A phenylalanine on a surface loop, with charged side chains and a glycine-rich stretch nearby, is the landmark of this site on a discoidin domain-containing protein from Pedobacter. Every structure and binding outcome here is computed, and nothing has been measured.

Target sequence, possibly one domain of the protein: MKAQKGTLYTNFPESFENAPAGEAGYGKQNLELKSGSWTLYGARIDSFANDKPVTGSSAVRMLGNNTKECYLRMNFDVPDGASKVTFWYSSYATKADKSSKFRLEYSTDNGKSWQQTGEVIEAVSKVKQQATYNLDIKGQVRFRIVKLALGSDKNDPSIANGRLSLDDFAIYKN

Starting minibinder, 64 residues: MDIFAELKRHGVDPISFLDALEDPGQFDFPGARFFRAYVERLSPEERRRLIRRVRRYIRRLERR

The predicted pose of the binder on its target:
């Protein structure tokens, strides 16, 4: 099959369905998913109703009240650049979850350094919304979603830093 | 002790309790001191077993 600009990369969207069995928690873990190897830090894949997957039965849940940045990170490059990235996100679907913030970053040096693309997004709605990034990145590239370390509301109820839900991460060739 | 009755009584979301079982820094909800004390007495095996019980409980609630 001949690759064309603007087409979805093979094995994307990553729908986070093939996570290992067991209780992984939010600790740093490397997972072999449909699209390739990913590192989840302060993030996990789960399938409760409140995870509200967009496709399939699972979605990513990112830790609430984090005081260190958490991330969902590709450990591999796609080779033909990126013209678009999309993914679905929401505030986690419990009444108690406040909004949170995240950003998209990419690396063109095999993960040695990362730069933000687009603005920081505040996830408020409990209903999944699609984020869309129009890009013009050539050559090898990889992505990560970073949840901002806004802090814990344990002793400061003015802090809003609830859990974040993500699904269906898609990359389109450039 | 019926830990699930205690979660209801304190108004604690069982998913939030599960988060705390797996990441102790997440004991930051109503009654957290009580639940942390309970969990801290558990062996690693008992904790893993409780995690499985909490997950089954959540799925039972989802079927209602």
């Amino acid at each position: 099959m001949k690759a064309q600009k603007g087409t979805l990369y093979t094995n994307f969207p990553e729908s986070f369905e093939n996570a290992p069995a067991g209780e992984a928690g939010y600790g740093k873990q490397n997972l072999e998913l449909k699209s390739g190897s990913w590192t989840l830090y302060g993030a996990r894949i789960d399938s409760f109703a409140n995870d509200k997957p967009v496709t399939g039965s699972s979605a990513v849940r990112m830790l609430g009240n984090n005081t260190k940045e958490c991330y969902l990170r590709m450990n591999f490059d796609v080779p033909d650049g990126a013209s678009k990235v999309t993914f679905w996100y929401s505030s986690y679907a419990t009444k108690a979850d406040k909004s949170s913030k995240f950003r998209l970053e990419y690396s063109t040096d095999n993960g040695k350094s990362w730069q933000q693309t687009g603005e920081v997004i505040e996830a408020v709605s409990k209903v999944k919304q699609q984020a869309t990034y129009n890009l013009d990145i050539k050559g090898q590239v990889r992505f990560r979603i970073v949840k901002l370390a806004l802090g814990s509301d344990k002793n400061d109820p003015s802090i809003a830093n609830g859990r974040l839900s993500l699904d269906d991460f898609a990359i389109y060739k450039n | 002790m019926d830990i699930f009755a205690e979660l209801k009584r304190h108004g604690v979301d069982p998913i939030s309790f599960l988060d705390a079982l797996e990441d102790p820094g997440q004991f930051d909800f109503p009654g957290a001191r009580f639940f942390r004390a309970y969990v801290e007495r558990l062996s690693p095996e008992e904790r893993r077993r409780l995690i499985r019980r909490v997950r089954r409980y959540i799925r039972r609630l989802e079927r209602r």

That phenylalanine is target F48, and binder I15, L18, R55, I58, R59 and E62 gather around it from helices 2 and 4. Nearby, binder D19 forms salt bridges with target R61 and R163. All mutations are in the binder, each made on the best design so far.

### Trial 1: E22R

E22R lowers predicted affinity. The helix 2 glutamate forms a salt bridge with target R44. Arginine instead pairs with target D46 and hydrogen-bonds to the G22 and A24 backbone, but sits near target R44 and R61. Repulsion probably outweighs the gains.

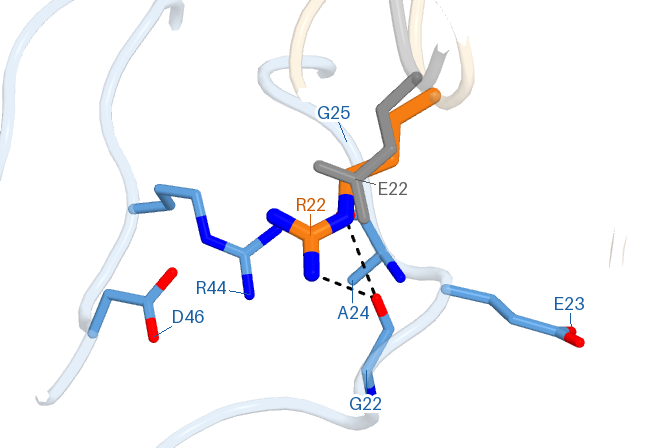
E22R with target G22, E23, A24, G25, R44 and D46 (old side chain gray, new one orange, target residues blue). The close-ups each come from a single predicted structure, whose polar contacts are dashed; the text follows the consensus of the predictions, so the two can differ.

### Trial 2: R55E and E62D

Together, R55E and E62D are predicted to destabilize the complex. On helix 4, position 55 loses its salt bridge to target D46 and now only grazes F48. The shorter D62 keeps its hydrogen bond to the target A49 backbone but leaves F48. Either loss could be responsible.

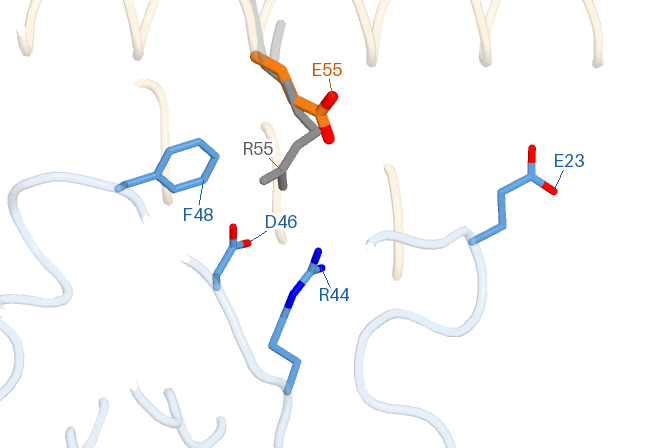
R55E beside target E23, R44, D46 and F48.

### Trial 3: E22K

E22K is predicted to be damaging. Lysine hydrogen-bonds to the backbone of target G22 and A24, but again replaces the salt bridge to R44 with a like charge. This patch appears to disfavor cations.

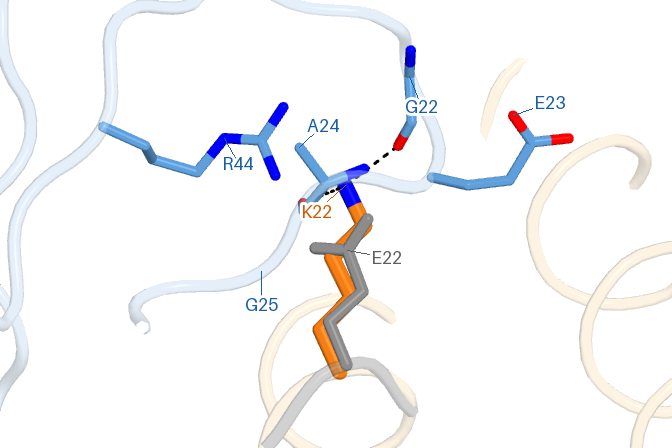
E22K with target G22 through G25 and R44.

### Trial 4: I58L

With I58L, predicted affinity is far lower. The helix 4 isoleucine rests against target F48, whereas the leucine variant cannot be placed reliably on the target. Side-chain shape may matter, but there are no new contacts to check that against.

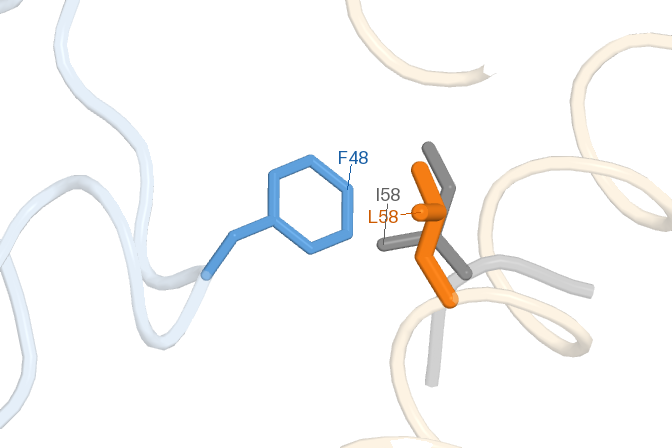
I58L and target F48.

### Trial 5: S16R and E22Y

S16R plus E22Y gives far higher predicted affinity, and both carry forward. Tyrosine gives up the salt bridge but lies across target E23 through Y26 and R44, hydrogen-bonding to the G22 backbone. Also on helix 2, R16 loses serine's hydrogen bond to target R163 and only brushes the surface. Broad aromatic packing looks the likelier source of the gain, though this trial cannot separate the two.

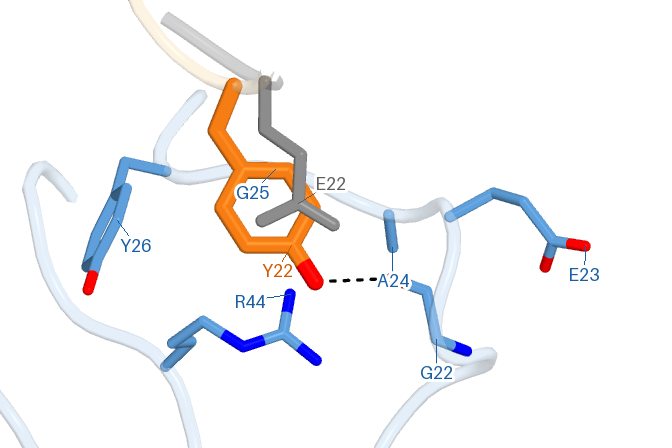
E22Y with target G22 through Y26 and R44.

### Trial 6: L18F and E62D

Combining L18F with E62D is predicted to be strongly damaging. On helix 2, F18 keeps leucine's contact with target F48 and adds R44. D62 again leaves F48, while binder Y22 and R59 lose hydrogen bonds to the target backbone. Crowding by the ring, the shorter acid or both may be at fault.

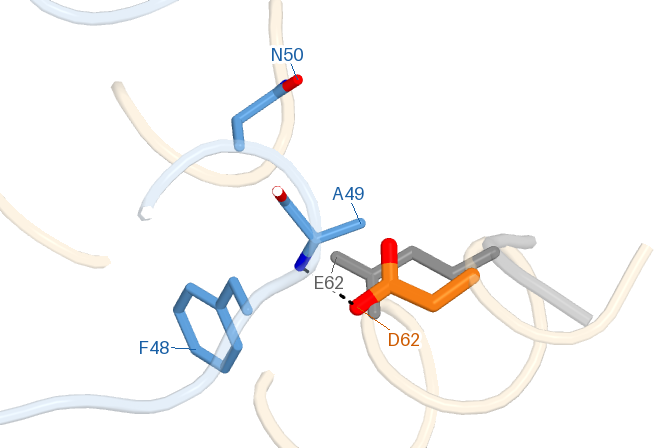
E62D near target F48, A49 and N50.

### Trial 7: I15V

I15V is predicted to be tolerated, with about the same affinity, and is not adopted. Valine touches target F48 and Y92 from helix 2 just as isoleucine does, so the extra carbon seems dispensable in this design.

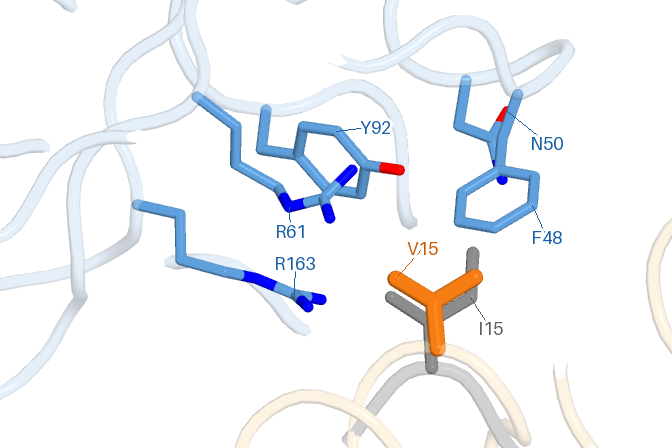
I15V among target F48, N50, R61, Y92 and R163.

### Trial 8: Y22L

Predicted affinity falls with Y22L. Leucine retains much of the packing but loses target A24 and the hydrogen bond to the G22 backbone. Since binder R16 is unchanged, tyrosine appears to offer something beyond a generic hydrophobic side chain.

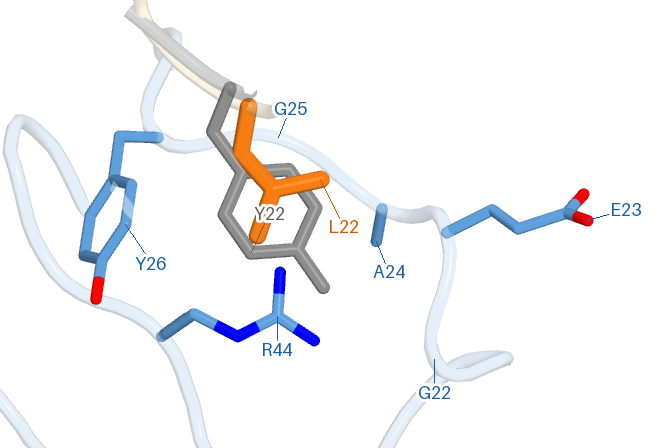
Y22L beside target G22 through Y26 and R44.

### Trial 9: I51T and R55F

I51T with R55F is predicted to destabilize the complex severely. On helix 4, I51 only skims target G22 and E23, while R55 pairs with target D46 and lies against G22 and F48. Losing that salt bridge is a plausible cause, but the variant has no trustworthy binding geometry, and neither mutation is isolated.

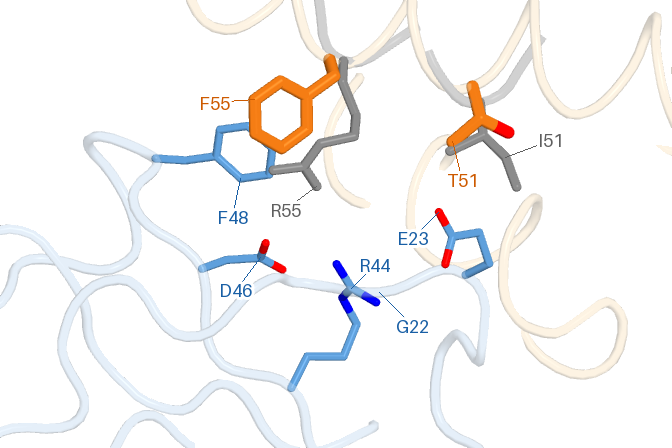
R55F and I51T with target G22, E23, R44, D46 and F48.

### Trial 10: R52L and R55L

R52L and R55L together lower predicted affinity sharply. These helix 4 arginines form salt bridges with target E23 and D46, respectively, which leucines cannot replace. The variant's placement is again uncertain, so a need for charge pairing remains an inference.

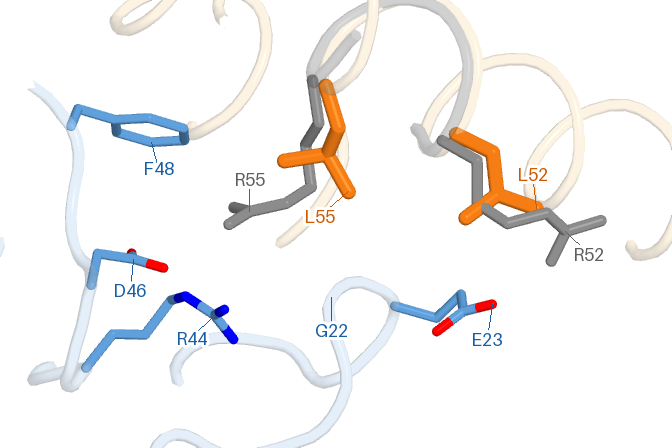
R55L and R52L with target G22, E23, R44, D46 and F48.

### Trial 11: I58M

I58M is predicted to be advantageous and joins S16R and E22Y in the best design so far. Methionine keeps the contact with target F48. Elsewhere, binder Y22 gains a hydrogen bond to target R44, though binder R16 now sits near the positive target R163. A flexible, unbranched chain may fit against F48 in a way that leucine cannot.

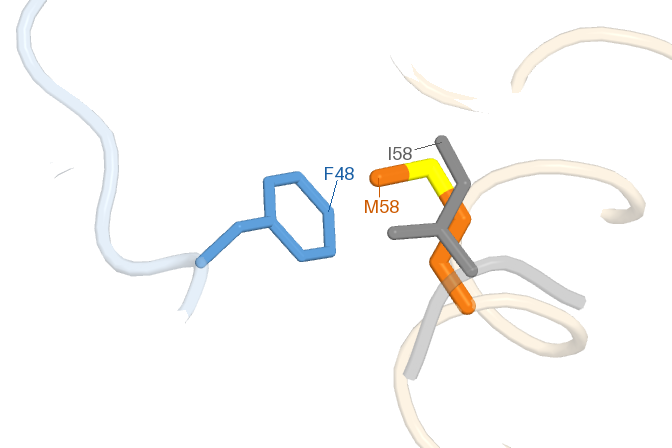
I58M and target F48.

### Trial 12: I15V

On this background, I15V lowers predicted affinity. Isoleucine contacts target Y92, whereas valine meets F48 and R61 instead. The hydrogen bond from binder Y22 to target R44 disappears, as does binder D23's contact with target L63. Given trial 7, methionine at 58 may seat the binder so that isoleucine's reach matters more.

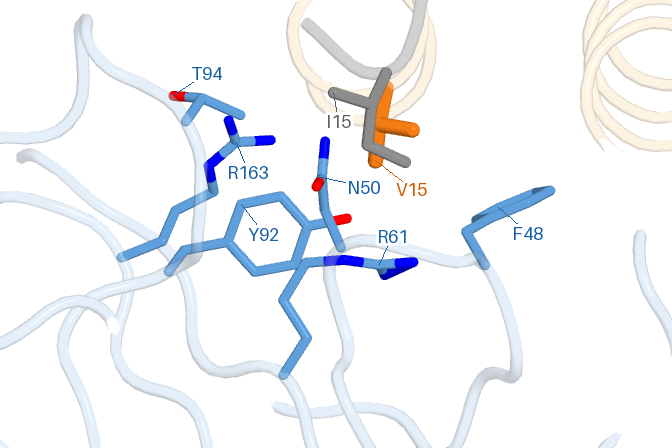
I15V with target F48, N50, R61, Y92, T94 and R163.

### Trial 13: I15V and P24E

Pairing I15V with P24E is predicted to be highly damaging. The binder shifts, taking position 15 from target Y92 to G25, Y26 and R44. Binder loop position 24 makes no consistent target contact as either residue, so any added harm is probably indirect, perhaps through losing proline's rigidity.

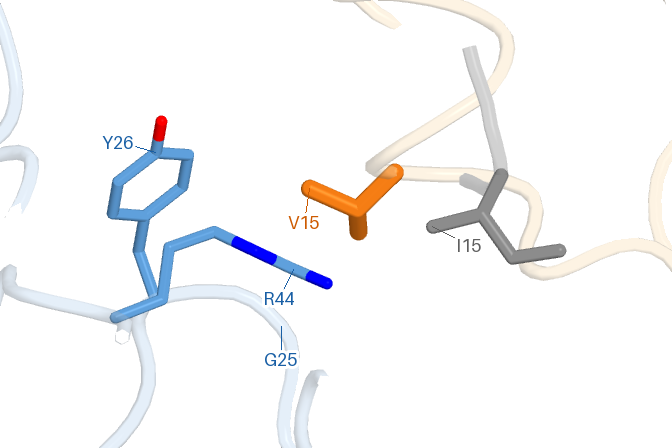
I15V with target G25, Y26 and R44, the old binder superimposed on the new pose.

### Trial 14: I15V and R59K

Predicted affinity is much lower with I15V and R59K. Valine keeps target Y92 and adds F48, and lysine on helix 4 preserves arginine's hydrogen bonds to target S47 and its F48 packing. Binder Y22 and D23 lose the same contacts as in trial 12, which leaves the larger penalty unexplained.

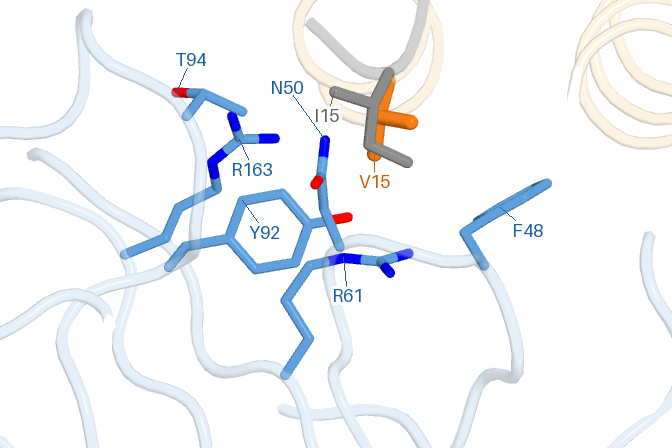
I15V near target F48, N50, R61, Y92, T94 and R163.

### Trial 15: I15V and I51R

I15V plus I51R is predicted to destabilize the complex. Valine trades target Y92 for F48 and R61. Where I51 hardly reached target E23, R51 forms a salt bridge, but binder R52 loses its own to that residue. The new pair thus seems merely to replace an existing one.

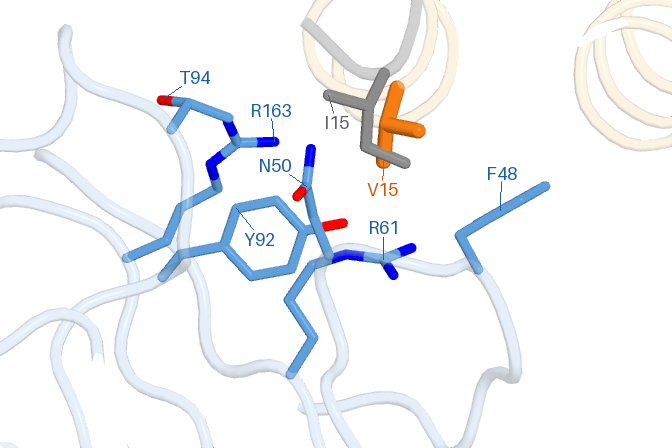
I15V amid target F48, N50, R61, Y92, T94 and R163.

### Trial 16: I51R

I51R alone lowers predicted affinity greatly. Arginine again takes target E23 from binder R52, and binder Y22 and D23 lose their respective hydrogen bond and packing with target R44 and L63. Neighboring arginines may be competing for one acid. The contacts do not explain why the penalty is milder alongside I15V.

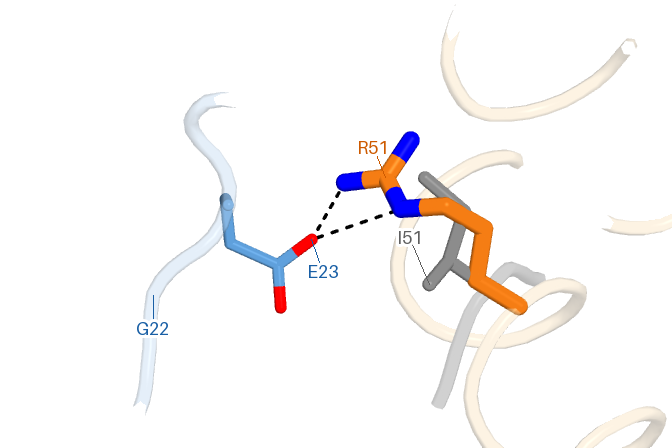
I51R with target G22 and E23.

### Trial 17: Q26E

Q26E is predicted to be severely destabilizing. This binder loop glutamine lies against target L63 and hydrogen-bonds to the G64 backbone, while glutamate makes no lasting contact. A carboxylate cannot donate a hydrogen bond and is costly to pull out of water, and either could explain the result.

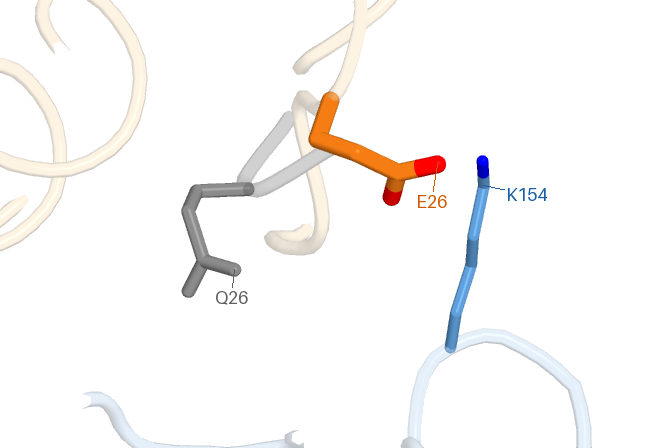
Q26E and target K154, with the old binder superimposed on the new pose.

### What the predictions favor

The best design overall carries S16R, E22Y and I58M, with far higher predicted affinity than the start and a confidently modelled interface.

Final sequence: MDIFAELKRHGVDPIRFLDALYDPGQFDFPGARFFRAYVERLSPEERRRLIRRVRRYMRRLERR

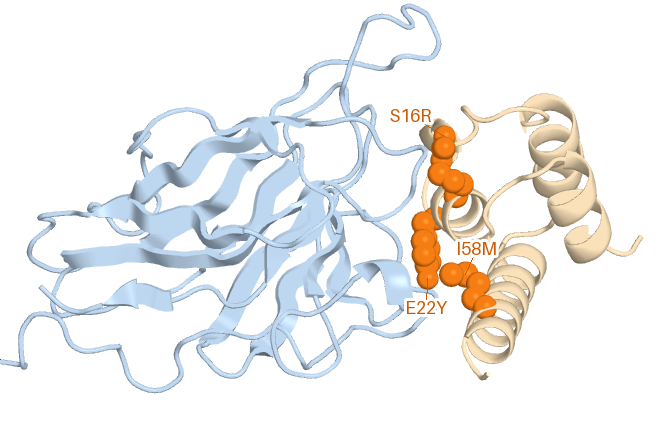
The final complex, with the target pale blue, the binder pale orange and side chains that differ from the start as orange spheres.

The predictions favor surrounding target F48 with binder L18, R55, M58, R59 and E62. At binder 58, methionine beats isoleucine, and leucine fares far worse. At binder 22, the preference is for tyrosine, which covers the target's glycine-rich loop and hydrogen-bonds there. Leucine does less well, and positive charges beside target R44 are disfavored.

Keep the neutral amide of binder Q26 and, once M58 is present, isoleucine at 15. Binder D19 pairs with target R61 and R163 in both the starting and final designs, but is untested. Binder R52 and R55 complement target E23 and D46 and look worth retaining, as do binder L18, P24, R59 and E62, although all are changed only in double mutants. Avoid adding arginine at binder 51, where its modelled salt bridge comes at a neighbor's expense.